# Side-chain choices in a minibinder for an AmmeMemoRadiSam system protein

How does a small protein grip a surface where greasy side chains lie among positive charges and exposed backbone? Covering hydrocarbon is favorable, but a polar group stripped of water needs a new partner. This site, on AmmeMemoRadiSam system protein A from Glycomyces, poses both problems at once.

Target sequence, possibly one domain of the protein: MRAVSHGPPTKSITGRRNSAEPTLRVRSANRRTGTGPAAHPAGRRSRAPRDPAGGAWDHRRMEPHLGPVLTALARSAVATSFGPKPPAAAELLADTPTALAEKAATFVTLERDGALRGCIGTLVALRPLGFDVVRNARLAARDPRMAPVRADEVPGLTFEVAVLTPAETVAVQDFSTLIEGLRPGEDGLTLKDREGRRATFLPSVWGHLHDPHRFVAALLRKGGWPRRLWAGDLRTAPWPAGLTAERYGTTVYTG

Starting minibinder, 64 residues: KKYRPYRAPPDVKILSVTPIRAEPDGSYYAWFFTSDGREIVVKNRPDGTVEQVADNFEEWLESD

Structure prediction before any mutation:
Amino acid sequence: MRAVSHGPPTKSITGRRNSAEPTLRVRSANRRTGTGPAAHPAGRRSRAPRDPAGGAWDHRRMEPHLGPVLTALARSAVATSFGPKPPAAAELLADTPTALAEKAATFVTLERDGALRGCIGTLVALRPLGFDVVRNARLAARDPRMAPVRADEVPGLTFEVAVLTPAETVAVQDFSTLIEGLRPGEDGLTLKDREGRRATFLPSVWGHLHDPHRFVAALLRKGGWPRRLWAGDLRTAPWPAGLTAERYGTTVYTG
Amino acid sequence: KKYRPYRAPPDVKILSVTPIRAEPDGSYYAWFFTSDGREIVVKNRPDGTVEQVADNFEEWLESD
């Protein structure tokens, strides 16, 4: 018997891989652009798609069960940081799942009483996930824009950990195909060329730029590409030699 | 646009910070939503400075 547990706990459909804003939880600014294909409920649920592979463009997702681990780690990193010899990140990671050993980039946000208390992150996956969370949590607690967190505040903080998923190459050679393949509200996009131009927009930008054409044009503009490329109709613009695209998502955990 | 350090008005709290773009040097742009209802764009730098770079996202988007 065994019911499967299909129905155990509440299915925690968190950010659906989009990087919801680390704020009042207003999903991406009210987003609901409606362009999201699958709608769901409470928490929202099932994914429609798609398969063509069941989410073919989404080759990886963070496992939902890691949320409590990551937020507890961030809390522990801050809580243990107040003495003269804080534990090293490796000590805090000793009993954590091996998934935390994969390289990832994260943002850690601390909130108190509904307002920002600190926020620090990285956007390049330079170190293992667990190390990045510990680093960013401790830095966020000492965010120089505001007074350092005191030890007695820690129980009243809410921790949010946003994890960027690994970037994947988008194999396109023209803007029409790129634009048609992007998923508003879900995809972060990085564009790079061989001359050293590079720019990225996180998925949160979809909350302000819902149209994929505008999204790509703005990214090119902010990355320093020539105006003649992004100021007109990209769908007819020549694809610059050496331009490459990568996309990624974010998964946000709160605890 | 001229340099404009961020200074919170009296009694205004930052309700949320949403990162929108990062730079390789560790700085990043974010929009702030504040308790007085404003949504401004700032640039956070590794040295701890916070500069307001736009009064809203559309203005930031149009700037160079």
């Amino acid at each position: 018997m065994r019911a499967v547990s299909h129905g155990p706990p509440t299915k925690s459909i968190t950010g659906r891989r989009n990087s919801a804003e680390p704020t009042l939880r207003v999903r991406s600014a009210n987003r609901r652009t409606g362009t999201g294909p699958a709608a769901h409920p409470a928490g929202r649920r099932s994914r429609a798609p798609r398969d063509p592979a069941g989410g073919a463009w989404d080759h990886r997702r963070m496992e939902p069960h890691l949320g409590p681990v990551l937020t507890a780690l961030a809390r522990s990193a801050v809580a243990t940081s107040f003495g003269p010899k804080p534990p090293a990140a490796a000590e805090l990671l000793a009993d954590t799942p091996t998934a935390l050993a994969e390289k990832a980039a994260t943002f850690v946000t601390l909130e108190r009483d509904g307002a920002l208390r600190g926020c620090i992150g990285t956007l390049v996956a330079l170190r293992p996930l667990g190390f990045d969370v510990v680093r960013n949590a401790r830095l966020a607690a000492r965010d120089p824009r505001m007074a350092p967190v005191r030890a007695d505040e820690v129980p009243g903080l809410t921790f949010e950990v946003a994890v960027l998923t690994p970037a994947e190459t988008v194999a396109v050679q023209d803007f029409s195909t790129l634009i048609e393949g992007l998923r508003p509200g879900e995809d972060g996009l990085t564009l790079k060329d061989r001359e050293g131009r590079r720019a990225t927009f996180l998925p949160s930008v979809w909350g302000h730029l819902h149209d994929p054409h505008r999204f790509v044009a703005a990214l090119l503009r902010k990355g320093g590409w020539p105006r003649r490329l992004w100021a007109g109709d990209l769908r007819t613009a020549p694809w610059p030699a050496g331009l490459t695209a990568e996309r990624y998502g974010t998964t946000v955990y709160t605890g | 646009k001229k340099y404009r350090p961020y200074r919170a008005p009296p009694d205004v709290k930052i309700l949320s910070v949403t990162p929108i773009r990062a730079e390789p040097d560790g700085s990043y742009y974010a929009w702030f939503f504040t308790s007085d209802g404003r949504e401004i764009v700032v640039k956070n730098r590794p040295d701890g400075t916070v500069e307001q770079v736009a009064d809203n996202f559309e203005e930031w988007l149009e700037s160079d």

All structures and binding effects here are model predictions, not experimental findings. Each mutant is made from the best design so far, the incumbent, and ranked against it. Edits always refer to the binder.

1. Suppose someone swaps in p.Leu61Tyr, putting a larger, aromatic side chain on the binder's helix. Is that an upgrade for binding? Result: No, a predicted downgrade. Neither the start nor this mutant can be placed reliably on the target, so contacts offer no explanation. Leu61 stays.

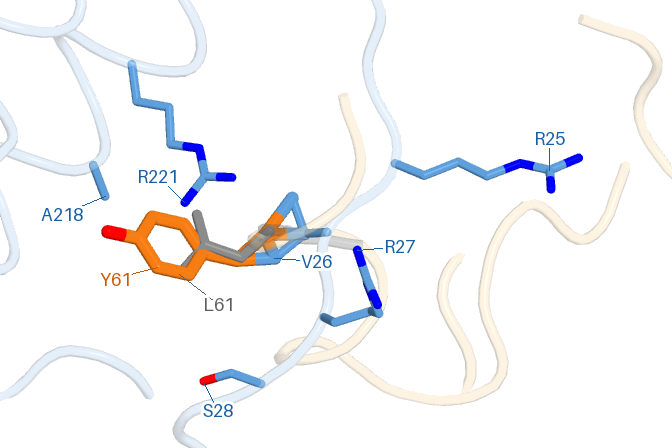
The p.Leu61Tyr site near target Arg25, Ala218 and Arg221, with the old binder laid onto the new pose, the old side chain gray, the new one orange and target residues blue. Only one of the repeated predictions is pictured each time, with dashes for its possible hydrogen bonds; only those that persist from model to model count as bonds in the text.

2. Does the binder bind better or worse after p.Phe57Tyr, which adds a hydroxyl to a ring on the same helix? Result: Worse, the prediction says. A hydroxyl can be costly to bury, but with no trustworthy pose for either design, that is only a guess. Phe57 stays.

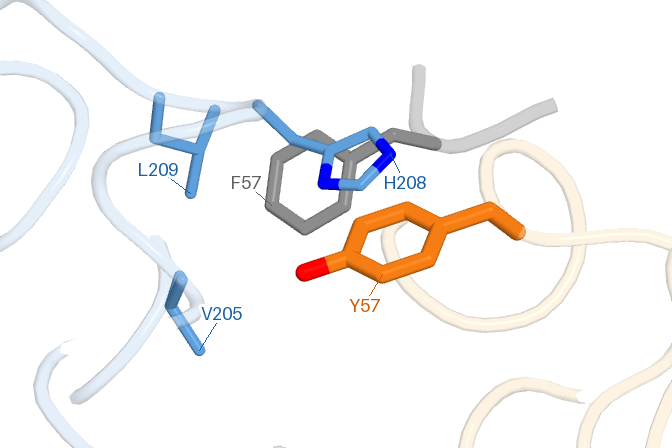
The p.Phe57Tyr site with target Val205, His208 and Leu209.

3. Compare p.Phe32Leu, in the second strand, with the incumbent: which binds more tightly? Result: The mutant is predicted to, and it becomes the incumbent. The binder now has a credible pose, in which Leu32 only grazes target Arg145. So faint a contact hardly explains the gain; the smaller side chain may instead suit the binder's own packing.

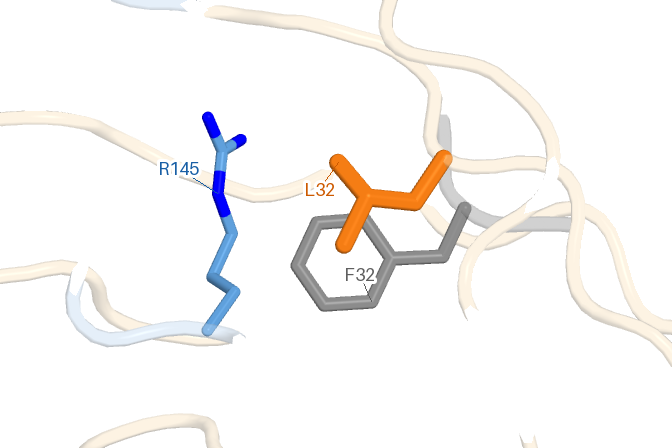
The p.Phe32Leu site with target Arg145.

4. Suppose the third strand takes on a negative charge through p.Asn44Glu. Is that an upgrade? Result: No, a computed downgrade. Asn44 lightly touches target Ile120 and Arg145, whereas Glu44 forms a salt bridge with that arginine and the pose shifts. The ion pair may not repay the cost of taking both charges out of water. Asn44 is kept.

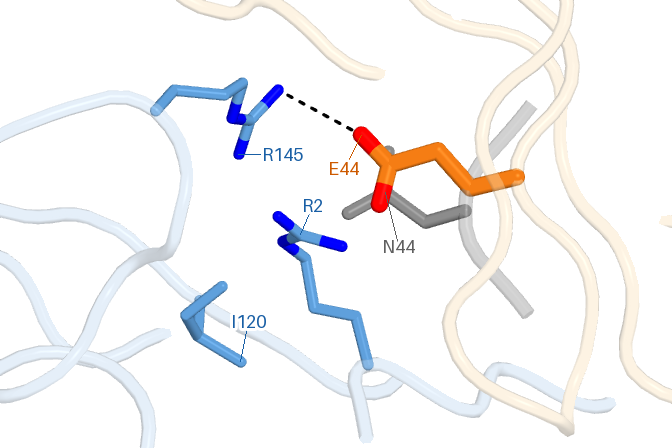
The p.Asn44Glu site with target Arg2, Ile120 and Arg145.

5. Is binding better or worse after p.Phe33Lys, which trades a second-strand ring for a flexible, positive side chain? Result: Better, as modelled. Phe33 rests against target Arg25, while Lys33, in an altered pose, just reaches target Glu21. A loose attraction between opposite charges could contribute, though the contact is slight. Lys33 joins Leu32 in the incumbent.

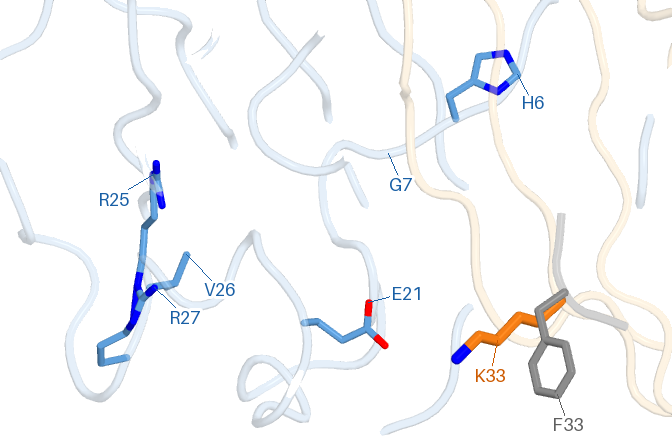
The p.Phe33Lys site with target Glu21, Arg25 and their neighbors.

6. Set p.Pro19Trp, in the first strand, beside the incumbent: which holds the target more tightly? Result: The incumbent, by a wide predicted margin. Pro19 nestles against target Phe107, Leu123 and Leu202, and its backbone hydrogen-bonds to target Ser204. Trp19 keeps that bond and Phe107, but exchanges both leucines for target Cys119. As the binder moves, its Ile14 gains a backbone hydrogen bond with target Leu116, while its Tyr6 and Ile14 leave target Arg145. The indole seems too bulky for the space proline fills.

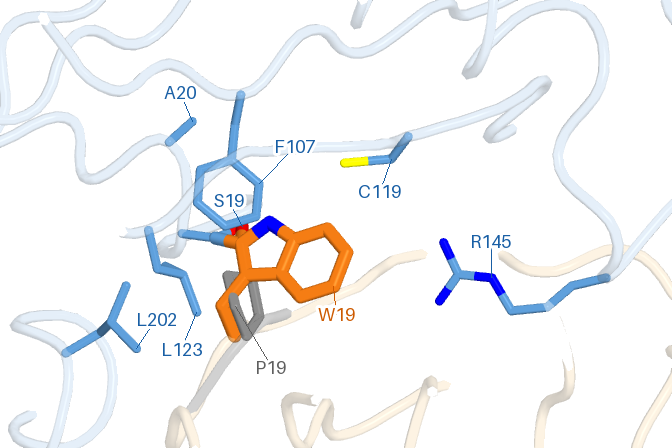
The p.Pro19Trp site with target Phe107, Cys119, Leu123 and Leu202.

7. Suppose p.Leu61Ser puts a small, polar side chain on the helix. Does that upgrade binding? Result: No, it is expected to be a downgrade. Leu61 lies against target Leu209 and Ala218; Ser61, with the binder displaced, merely brushes target Ala218 and Arg221. Serine probably leaves this hydrophobic patch uncovered. Since tyrosine also fares worse, a medium aliphatic side chain appears to fit best.

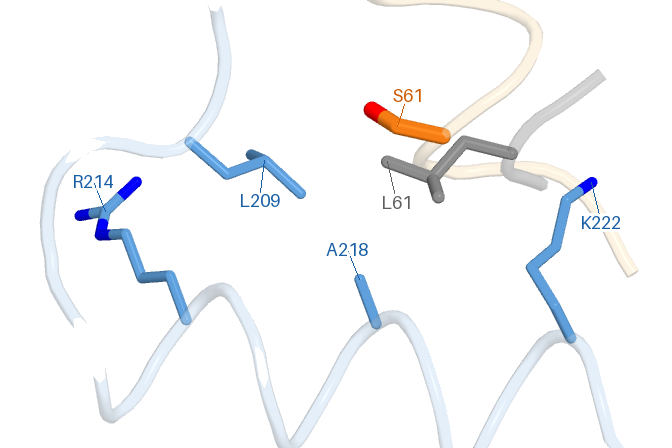
The p.Leu61Ser site with target Leu209, Arg214, Ala218 and Lys222.

8. Does the binder do better or worse with p.Val17Met, a longer hydrophobic side chain in the first strand? Result: Neither; predicted binding is similar. Val17 contacts target Cys119 and Arg145, and Met17 keeps only Cys119. In the shifted pose, binder Ile14 loses target Arg145 and Met146 but gains a backbone hydrogen bond with target Leu116, and binder Lys13 meets target Ala115. Gains and losses may cancel. Val17 stays.

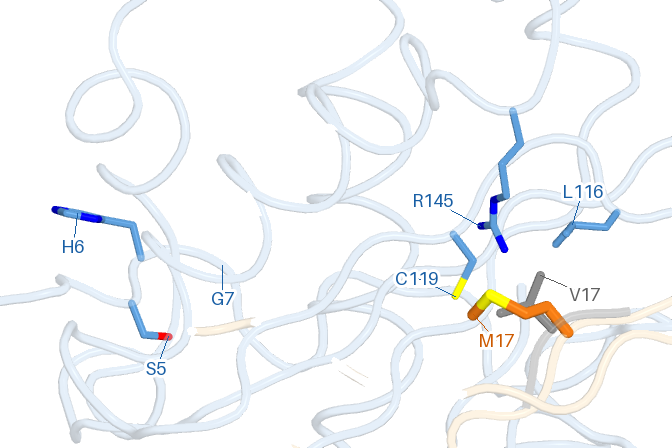
The p.Val17Met site with target Leu116, Cys119 and Arg145.

9. Compare the incumbent with p.Tyr28Phe, which removes a hydroxyl from the second strand: which binds more tightly? Result: The incumbent does, in the model. Tyr28 sits against target Phe107, Gly121 and Leu123 and hydrogen-bonds to the Gly121 backbone. Phe28 retains only Leu123, and binder Pro19 slips off target Leu202. The hydroxyl may help seat the ring and the packing around it.

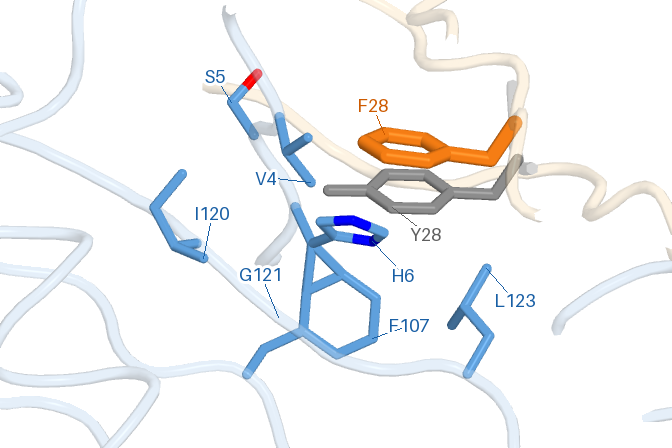
The p.Tyr28Phe site with target Phe107, Gly121 and Leu123.

10. Suppose someone installs p.Pro19His, a polar ring smaller than tryptophan's. Is that an upgrade? Result: No, a modelled downgrade. His19 preserves proline's contact with target Phe107 and its backbone bond to target Ser204, but loses target Leu123 and Leu202. The pose changes, and new contacts with target Leu116 apparently cannot make up for the lost packing.

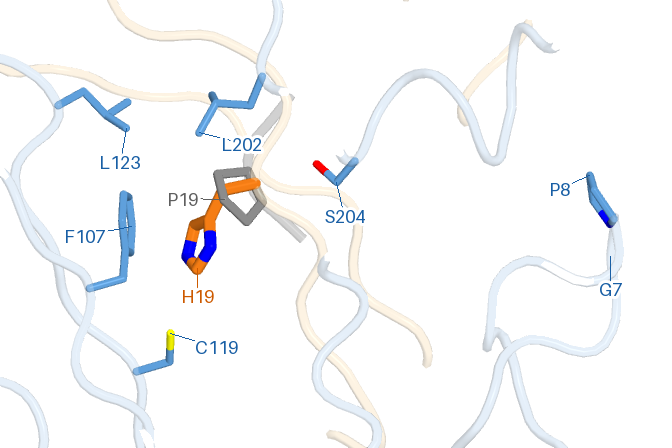
The p.Pro19His site with target Phe107, Leu123, Leu202 and Ser204.

11. Is binding better or worse once p.Val17Pro adds another proline to the first strand? Result: Worse, by prediction. Pro17 keeps valine's contact with target Cys119 and trades target Arg145 for Leu116, while the repositioned binder loses the contact between its Pro19 and target Leu123. Proline restricts the backbone and lacks an amide hydrogen, so it may distort this part of the strand.

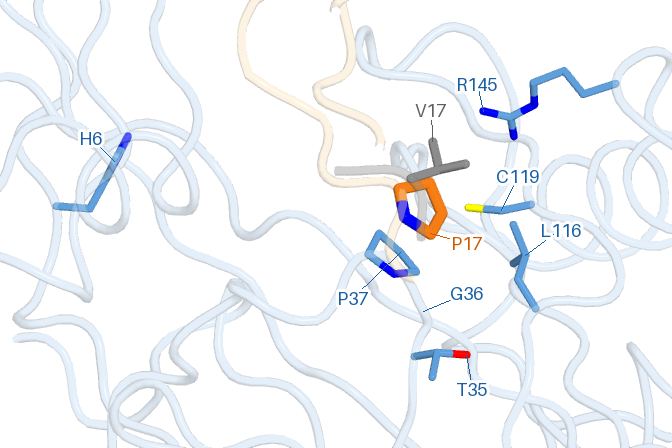
The p.Val17Pro site with target Leu116, Cys119 and Arg145.

12. Which binds more tightly, the incumbent or p.Val17Tyr, with an aromatic ring at that same position? Result: The incumbent is computed to. Tyr17 keeps valine's partners, target Cys119 and Arg145, and adds Leu116. Yet the pose moves: binder Pro19 loses target Leu123, and binder Tyr28 loses its hydrogen bond to target Gly121. The ring's extra reach seems to come at its neighbors' expense.

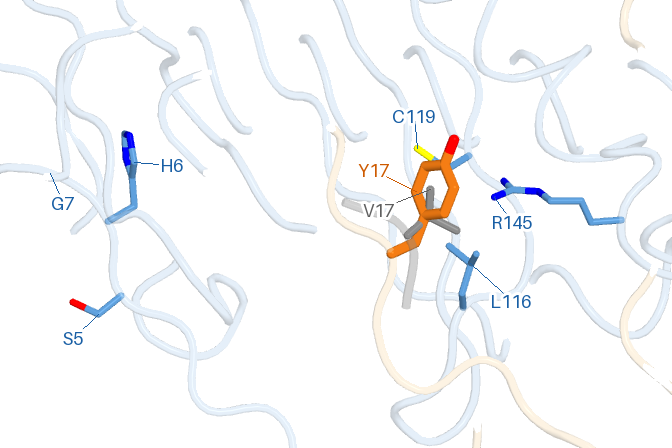
The p.Val17Tyr site with target Leu116, Cys119 and Arg145.

13. Suppose the first strand receives p.Pro19Leu, which keeps the position aliphatic. Is that an upgrade? Result: No, a large predicted downgrade. Like tryptophan and histidine, Leu19 holds on to target Phe107 and Ser204 but gives up target Leu123 and Leu202 as the binder shifts. Hydrophobicity alone is apparently not enough; proline's compact shape or fixed backbone probably matters.

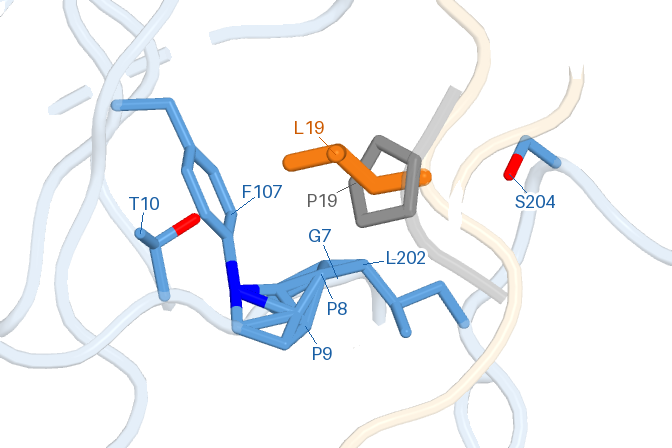
The p.Pro19Leu site with target Phe107, Leu202 and Ser204.

14. Does the binder bind better or worse after p.Gly26Ser adds a small side chain to the second strand? Result: Neither; it is expected to be similar. Gly26 has no consistent partner, and Ser26 only skims target Leu126. In the adjusted pose, binder Tyr28 loses both its packing and its hydrogen bond with target Gly121, which suggests that this bond alone does not explain tyrosine's advantage over phenylalanine. Gly26 stays.

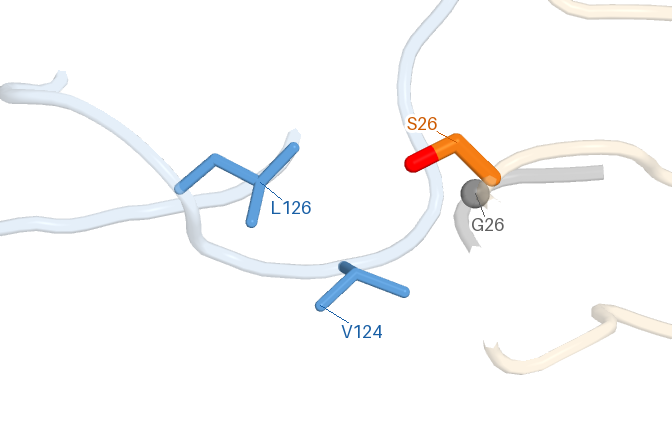
The p.Gly26Ser site with target Val124 and Leu126.

15. Compare the incumbent with p.Lys33Asn, which makes this second-strand side chain shorter and neutral: which binds more tightly? Result: The incumbent, according to the model. Lys33's faint touch on target Glu21 disappears, and Asn33 finds no lasting partner, although the shifted binder brings its Val50 against target Pro144. Lysine outranks both uncharged residues tried here, consistent with a benefit from its charge.

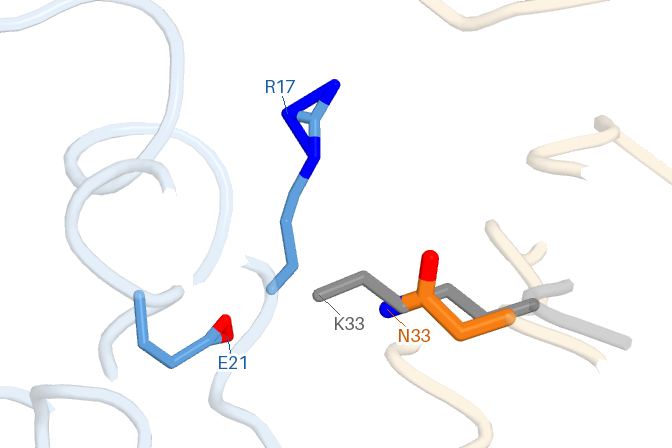
The p.Lys33Asn site with target Arg17 and Glu21.

16. Suppose p.Glu23Met replaces a first-strand carboxylate with an uncharged thioether. Is that an upgrade? Result: Yes, a predicted upgrade, and Met23 is carried forward. The pose shifts, but both side chains only graze target Val124, so contacts do not explain the gain. Removing a negative charge beside a hydrophobic residue may lower the cost of shedding water.

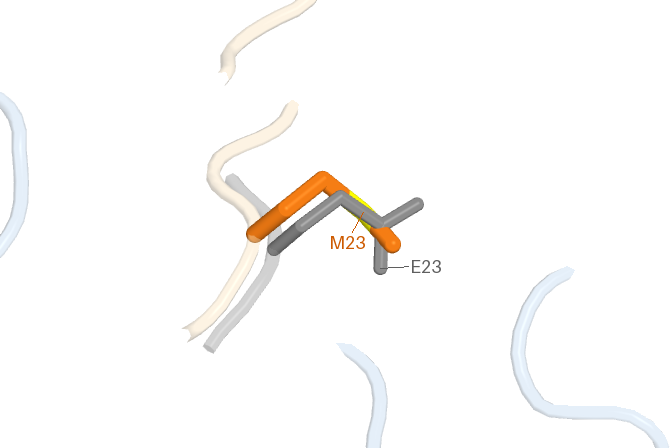
The p.Glu23Met site, with no target residue close enough to be drawn.

The best design in the series combines p.Phe32Leu, p.Phe33Lys and p.Glu23Met. It is predicted to bind far better than the start, and its interface is modelled with confidence.

Final sequence: KKYRPYRAPPDVKILSVTPIRAMPDGSYYAWLKTSDGREIVVKNRPDGTVEQVADNFEEWLESD

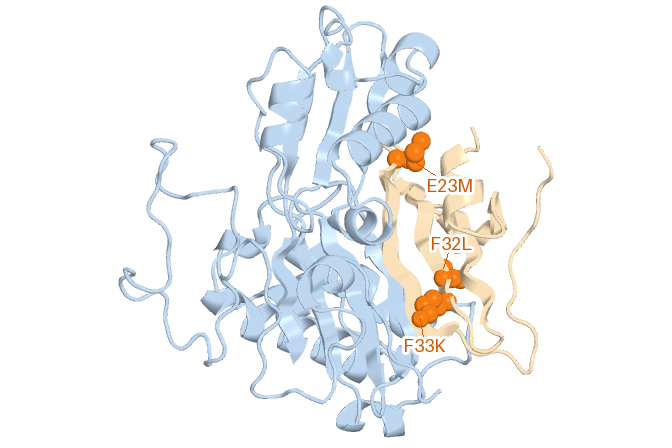
The whole final complex, with the target pale blue, the binder pale orange and the changed side chains Met23, Leu32 and Lys33 as orange spheres.

What, then, does this target want from a binder? The predictions favor a first strand that satisfies the target's backbone while covering its hydrophobic side chains. Binder Ile20 and Ala22 form backbone hydrogen bonds with target Leu202 and Thr200, respectively. Compact Pro19 fits against target Phe107, Leu123 and Leu202, supported by binder Tyr28, where tyrosine is preferred to phenylalanine. Binder Ile14 covers target Leu116, Arg145 and Met146, and position 17, against target Cys119, accepts valine or methionine.

On the helix, the predictions favor phenylalanine at 57, which shares target His208 with binder Trp31, and leucine at 61 against target Leu209 and Ala218. Binder Arg21 and Trp60 both lie against target Phe201 and Lys222, though no mutant tests them. At the margins, Met23, Leu32 and Lys33 are favored despite making little direct contact.

The predictions argue against replacing Pro19, putting proline or tyrosine at 17, introducing hydroxyl-bearing residues at 57 or 61, and placing glutamate at 44. A new salt bridge or a broader contact is worth judging by what happens to the rest of the interface.